# A nanobody interface on actin-depolymerizing factor 3

The site considered here, on actin-depolymerizing factor 3 from flowering plants, poses a problem of mixed chemistry. Its strands carry valine, phenylalanine and proline beside aspartates and arginines, so a binder must cover nonpolar surface while accommodating charges of both signs.

The target sequence is: MANAASGMAVHDDCKLKFMELKTKRTHRFIIYKIEELQKQVIVEKIGEPGQTHEDLAASLPADECRYAIFDFDFVSSEGVPRSRIFFVAWSPDTARVRSKMIYASSKDRFKRELDGIQVELQATDPTEMDLDVFKSRAN

The starting nanobody is: EVQLVESGGGLVQPGRSLTLSCAASGFTYDGNFMGWYRQAPGKQRELVAAIKSAFIFYADSVKGRFTISRDNAKNSIYLQMNSLRPEDTALYYCAAVIGAGDEKDYWGQGTQVTVSS

Structure prediction before any mutation:
Amino acid sequence: MANAASGMAVHDDCKLKFMELKTKRTHRFIIYKIEELQKQVIVEKIGEPGQTHEDLAASLPADECRYAIFDFDFVSSEGVPRSRIFFVAWSPDTARVRSKMIYASSKDRFKRELDGIQVELQATDPTEMDLDVFKSRAN
Amino acid sequence: EVQLVESGGGLVQPGRSLTLSCAASGFTYDGNFMGWYRQAPGKQRELVAAIKSAFIFYADSVKGRFTISRDNAKNSIYLQMNSLRPEDTALYYCAAVIGAGDEKDYWGQGTQVTVSS
């Protein structure tokens, strides 16, 4: 068992892909899924560098929870290029209550495996992932 | 130690082209922003273009005329400046942004571009 205090393991690919995003910036986003039967978090999808927050939002199921990492690039209001690594906890109201509870209780442990997250965003619908939301939270 | 060395500045006539180069050392991959700023006499320094991986930014005043590019093998960026105008006259700085969360800006010493007859 990867951690005796937790029932939810973290597949090795989760940290591997995060480190590629963090150090090489070769992935725009990473979508993670909890496999409830296997009691593990896995990498479900990788976003390509040319994709945007809209592609991330479109990749999230309307009625299921997910975690995501998003490498958000922007130019600040002061004209300076900046980047922020967001952790997105996607928990739509239409998701099953059990799933929402599992994702909520697993979140802090999973985040600790991904060293370097700068901003956390809790989202329940796509409007909470609009460009203006990312910009306001990045600064 | 992060170092940025610009080259390619000079005196050119309006309508002509010039390519600026910036060689970087002290970091070795394209996961950090690099870019070009310029400062004309009596004006504030302004971001002209920036590049990081697939993200590219241009100031409105140079869109369609300037192109930023990156050569990872040489750890260098370039600014191709076409259709130069007298108002492009400025000291051009290469810059890099290093770090996550506590981002720190690094600057070259600048290369002068003068556009006049």

All structures and binding outcomes here are computational predictions, and none is measured. Residues are numbered sequentially along each chain, without an antibody numbering scheme.

In the starting model, binder Phe33 in CDR1 lies against target Asp73, Pro81 and Arg82. Binder Leu47, Ala50, Phe55 and Phe57 cover the patch around target Val75 and Pro81. Salt bridges join binder Lys52 to target Asp71 and Asp73, binder Glu103 to target Arg84, and binder Asp105 to target Arg82. Each mutant is made from, and compared with, the best design so far, called the working design.

## CDR3 charges and the aromatic side chains

E103D makes the nanobody less likely to bind, by the model. Besides its salt bridge, binder Glu103 rests on target Arg82 and hydrogen-bonds to the backbone of Ser83. Aspartate keeps the charge but may be too short to reach these partners, although the mutant cannot be placed reliably enough to tell.

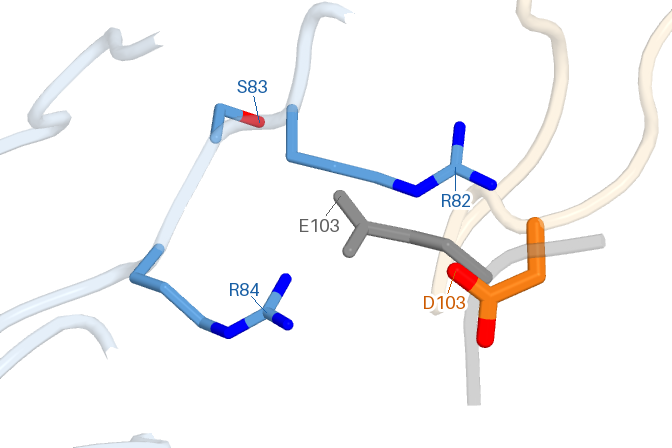
E103D near target Arg82, Ser83 and Arg84, with the old side chain gray, the new one orange and target residues blue. Only one of the repeated predictions is pictured each time, with dashes for its possible hydrogen bonds; only those that persist from model to model count as bonds in the text.

F33Y with F57W is strongly disfavored by the calculation. Both substitutions add bulk and a polar group, one to the ring on target Pro81 and the other to the ring on Val75. No dependable structure emerges, and their effects cannot be separated.

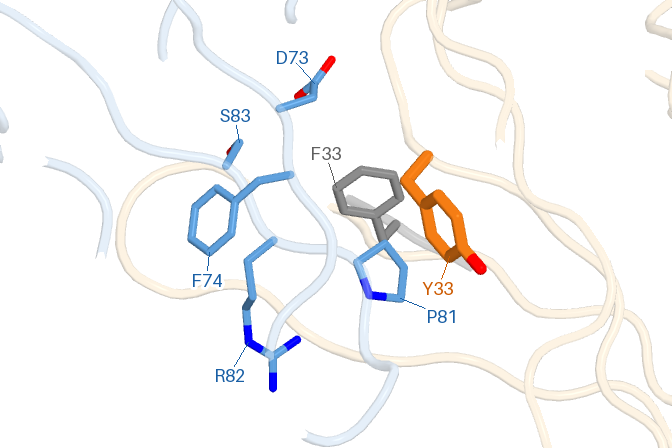
F33Y with target Asp73, Pro81 and Arg82.

With D105N, the modelled interaction gets weaker. The amide resembles aspartate in shape but cannot form the salt bridge to target Arg82. Losing that bridge with nothing in return is a plausible cause, though the mutant's position is uncertain.

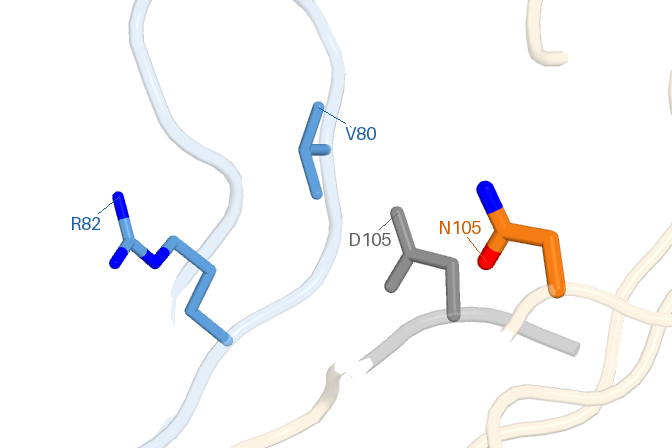
D105N beside target Val80 and Arg82.

The pair V97E and E103W is disfavored by the calculation. Binder Val97 only grazes target Pro81 and Arg82, and glutamate brings a charge there, while tryptophan removes the partner of target Arg84. The model settles on no clear arrangement, and either change could be responsible.

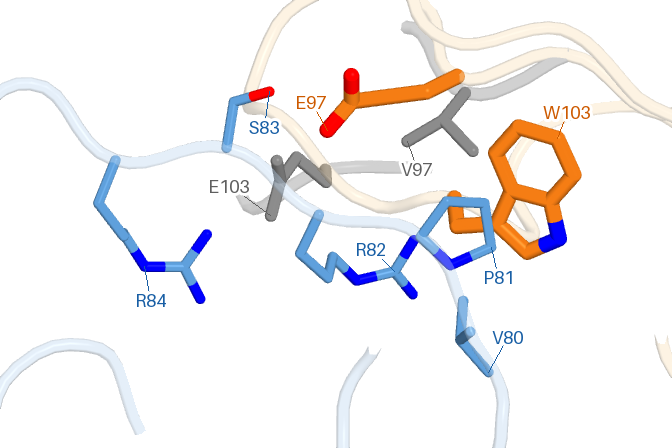
V97E and E103W, laid onto the earlier design's pose, with target Val80 through Arg84.

## CDR1

F33W alone lowers the modelled likelihood of binding. The larger indole may fit poorly where phenylalanine meets target Asp73, Pro81 and Arg82, but there is no trustworthy geometry to confirm this.

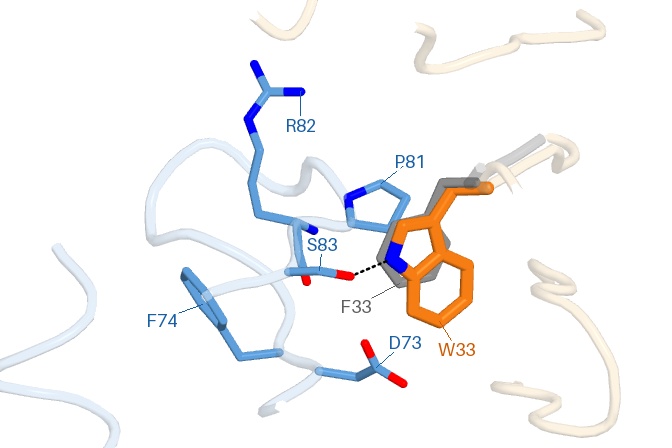
F33W among target Asp73, Phe74, Pro81 and Arg82.

Y29I is favored by the calculation and enters the working design. Binder Tyr29 only brushes target Thr23, and isoleucine makes no consistent contact with the target. The contacts therefore do not explain the gain.

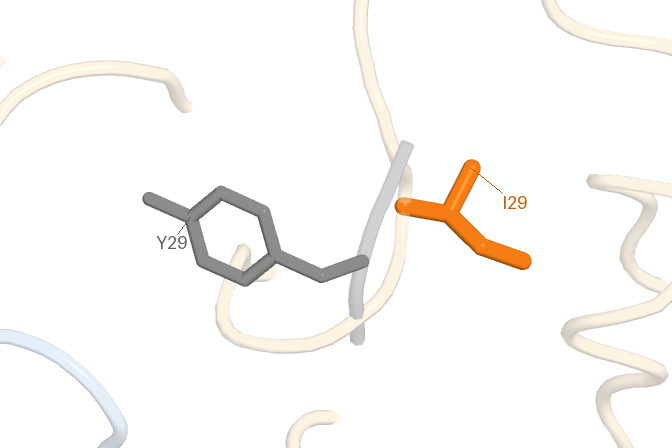
Y29I, with the old binder laid onto the new pose and no target residue close enough to draw.

## Polar contacts along the target strands

E103Q strengthens the modelled interaction and is carried forward with Y29I. Binder Glu103, by now paired with both target Arg82 and Arg84, gives way to a glutamine that loses these salt bridges but keeps the hydrogen bond to the Ser83 backbone and lies against that residue.

Elsewhere in CDR3, Ala100 meets target Lys22, and the backbones of binder Gly99 and Gly101 hydrogen-bond to target Arg25 and Gln118, respectively. A neutral side chain of unchanged length may let the loop settle more broadly on the target.

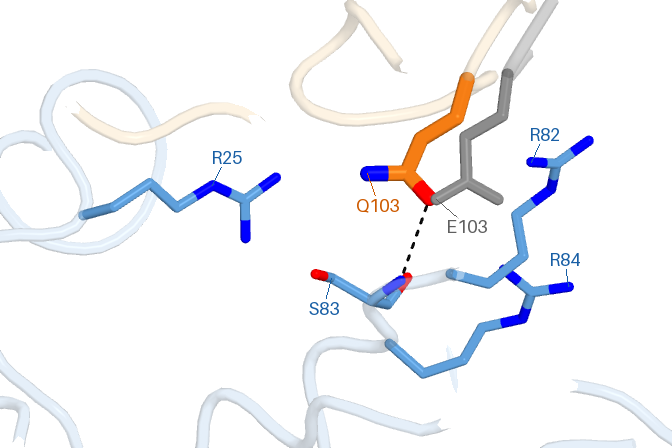
E103Q with target Arg25, Arg82, Ser83 and Arg84.

F55T with A100I leaves predicted binding about the same, and neither is retained. Binder Phe55 covers target Asp73, Phe74 and Val75, whereas threonine rests on Asp73 and hydrogen-bonds to it and to target Arg28. Binder Phe57 picks up contact with target Asp73 and Phe74, and binder Ile100 meets target Lys22 as alanine does. Losses elsewhere, including the bond from binder Gly99 to target Arg25, may offset the gains.

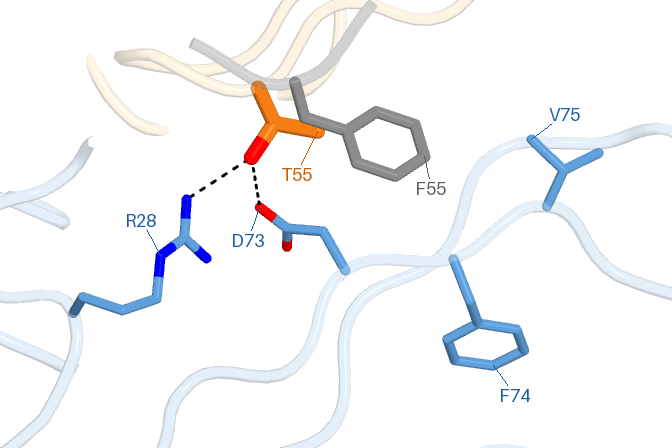
F55T beside target Arg28, Asp73, Phe74 and Val75.

F33W, now in the background of Y29I and E103Q, is much less likely to bind, by the model. Tryptophan keeps the phenylalanine's partners and adds hydrogen bonds to target Ser83 and the Arg82 backbone, while binder Phe55 leaves target Val75. The bulkier ring may disturb its neighbors, but the contacts hardly account for so large a penalty.

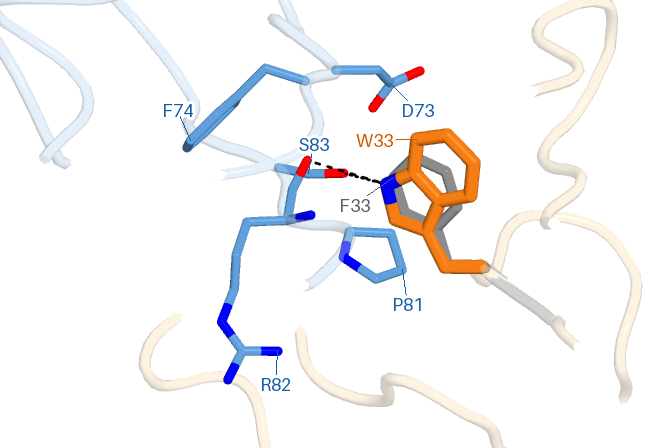
F33W with target Asp73, Pro81, Arg82 and Ser83.

## CDR2, CDR3 and the surface around target Arg25

S53I with F55T is favored by the calculation, and both join the working design. Binder Ser53 scarcely reaches target Pro49, whereas isoleucine lies against both Pro49 and Arg25, and binder Ala54 now meets the proline too. Binder Thr55 again bonds to target Arg28 and Asp73, with Phe57 spreading onto target Asp73 and Phe74. Since F55T with A100I is neutral, the added nonpolar contact at position 53 is a plausible contributor, but no mutant isolates it.

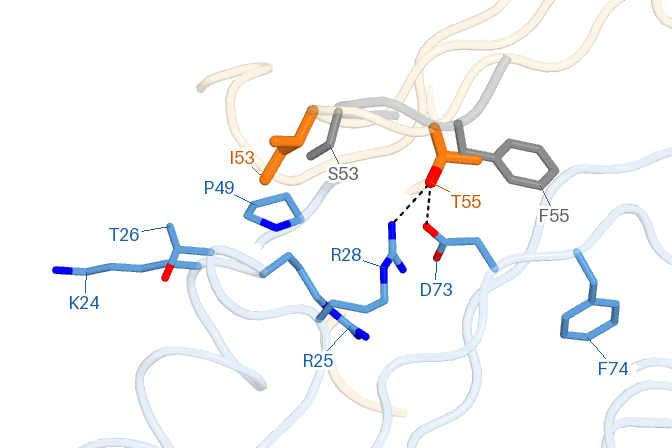
S53I and F55T with target Arg25, Arg28, Pro49 and Asp73.

A100S makes no appreciable difference to the calculation, so alanine stays. Either residue touches target Lys22 and bonds to Arg25 through its own backbone, which probably asks little of the side chain.

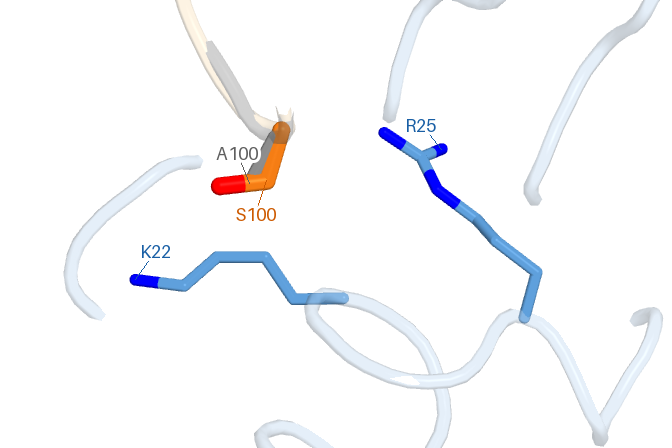
A100S beside target Lys22 and Arg25.

When F33N is combined with A100W, the modelled interaction gets much weaker. Asparagine removes the ring that covers target Pro81, and tryptophan adds bulk at the position facing target Lys22. The complex is too uncertain to interpret, and the penalty cannot be assigned to either substitution.

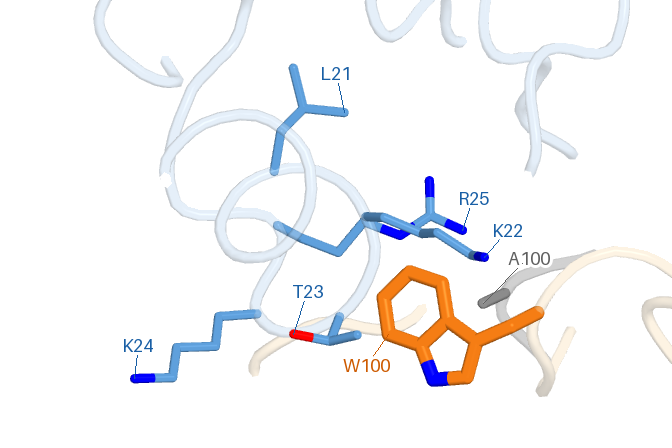
A100W with target Leu21 through Arg25.

A100I with D105L is about as likely to bind as the working design, by the model, and is set aside. Binder Ile100 keeps alanine's contacts and adds target Thr23. Binder Leu105 trades the salt bridge to target Arg82 for contact with Val80, while binder Tyr37 gains a hydrogen bond to the target Gly79 backbone. These new contacts may compensate for the missing charge pair.

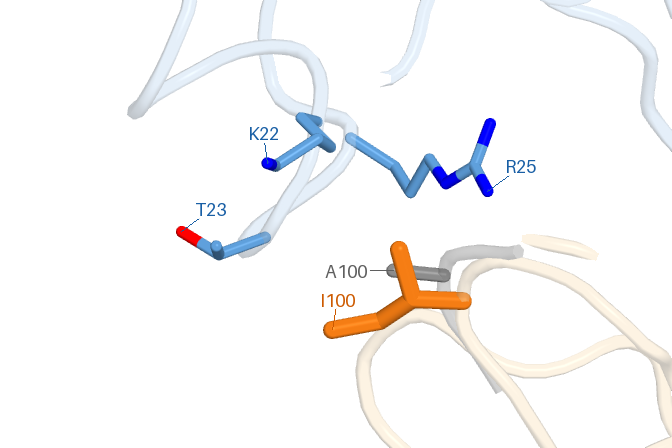
A100I near target Lys22, Thr23 and Arg25.

## The strand face from target Asp73 to Ser83

F33R is strongly disfavored by the calculation. Arginine could in principle pair with target Asp73, but it would also replace a flat nonpolar ring with a positive charge near target Arg82. No reliable complex is predicted, so this explanation remains an inference.

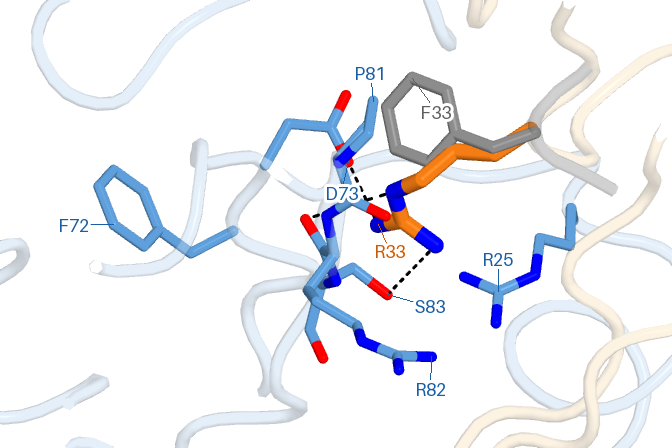
F33R among target Arg25, Asp73, Pro81 and Arg82.

F57L greatly weakens the modelled interaction. Binder Phe57 spans target Asp73, Phe74 and Val75, while leucine touches Pro81 instead. Binder Leu47 also loses target Val75, and binder Thr55 no longer rests against target Asp73. Hydrophobicity alone seems insufficient here, and the breadth of the ring probably matters.

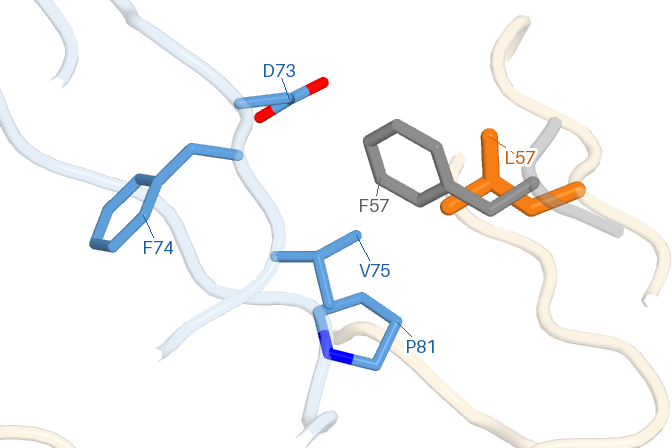
F57L with target Asp73, Phe74, Val75 and Pro81.

Q103Y makes binding less likely, by the model. Tyrosine preserves the hydrogen bond to the target Ser83 backbone and leans on Arg82. However, binder Ala100 loses target Lys22 and Arg25, and its backbone bonds to Gln118 instead. The larger side chain may draw CDR3 out of a better arrangement.

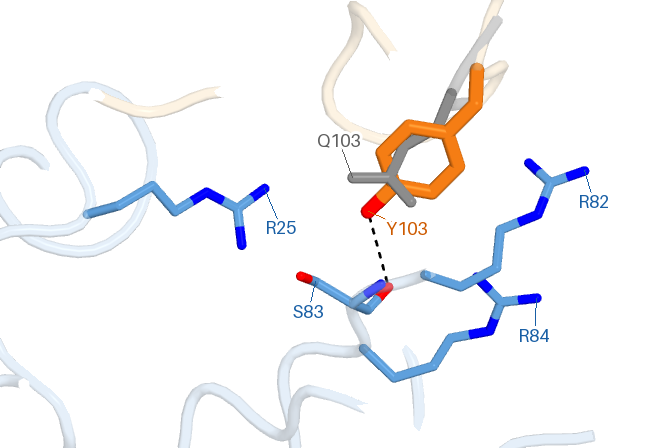
Q103Y near target Arg25, Arg82, Ser83 and Arg84.

D105W is heavily disfavored by the calculation. Tryptophan exchanges the salt bridge to target Arg82 for contact with Val80 and Pro81. Unlike in the leucine-bearing mutant, binder Leu47, Ala100 and Gln103 also lose their respective contacts with target Pro81, Lys22 and Ser83, suggesting that the indole is too large to fit without disruption.

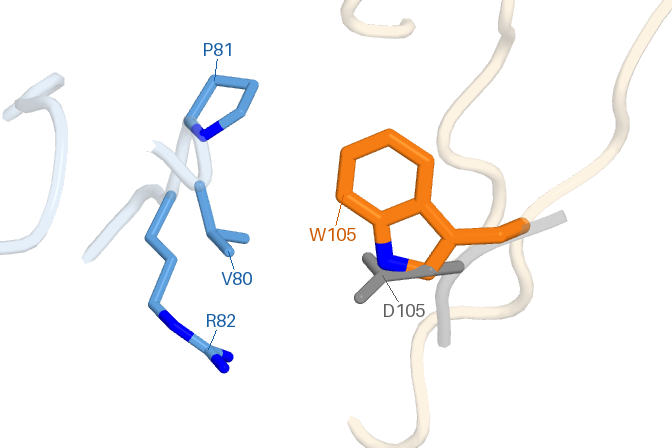
D105W beside target Val80, Pro81 and Arg82.

## The interface as a whole

The highest-ranked design carries Y29I, S53I, F55T and E103Q, and is far more likely to bind than the start, by the model. Its interface is predicted with confidence.

Its sequence is: EVQLVESGGGLVQPGRSLTLSCAASGFTIDGNFMGWYRQAPGKQRELVAAIKIATIFYADSVKGRFTISRDNAKNSIYLQMNSLRPEDTALYYCAAVIGAGDQKDYWGQGTQVTVSS

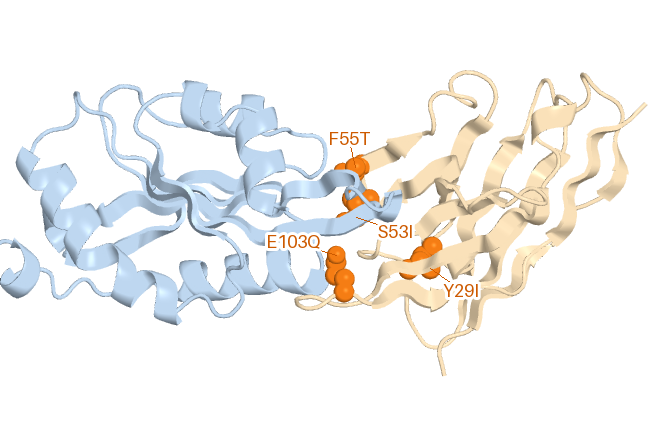
The whole final complex, with the target pale blue, the binder pale orange and side chains that differ from the start as orange spheres.

The predictions favor phenylalanine at binder positions 33 and 57, covering the target strands around Asp73, Val75 and Pro81. Binder Leu47 and Ala50 extend this cover, and Lys52 pairs with target Asp71 and Asp73, though these positions are never varied. In CDR2, the favored combination is nonpolar Ile53 against target Arg25 and Pro49 with small, hydrogen-bonding Thr55 facing target Arg28 and Asp73. Isoleucine is also preferred at binder position 29, without a steady contact.

In CDR3, the calculation favors neutral Gln103 reaching the target Ser83 backbone. Binder Asp105 suits target Arg82, although leucine is tolerated there alongside A100I, and binder position 100 accepts alanine or serine equally. The predictions argue against enlarging or charging binder residue 33, replacing the ring at 57 with leucine, placing aspartate or a bulky aromatic at 103, and putting asparagine or tryptophan at 105.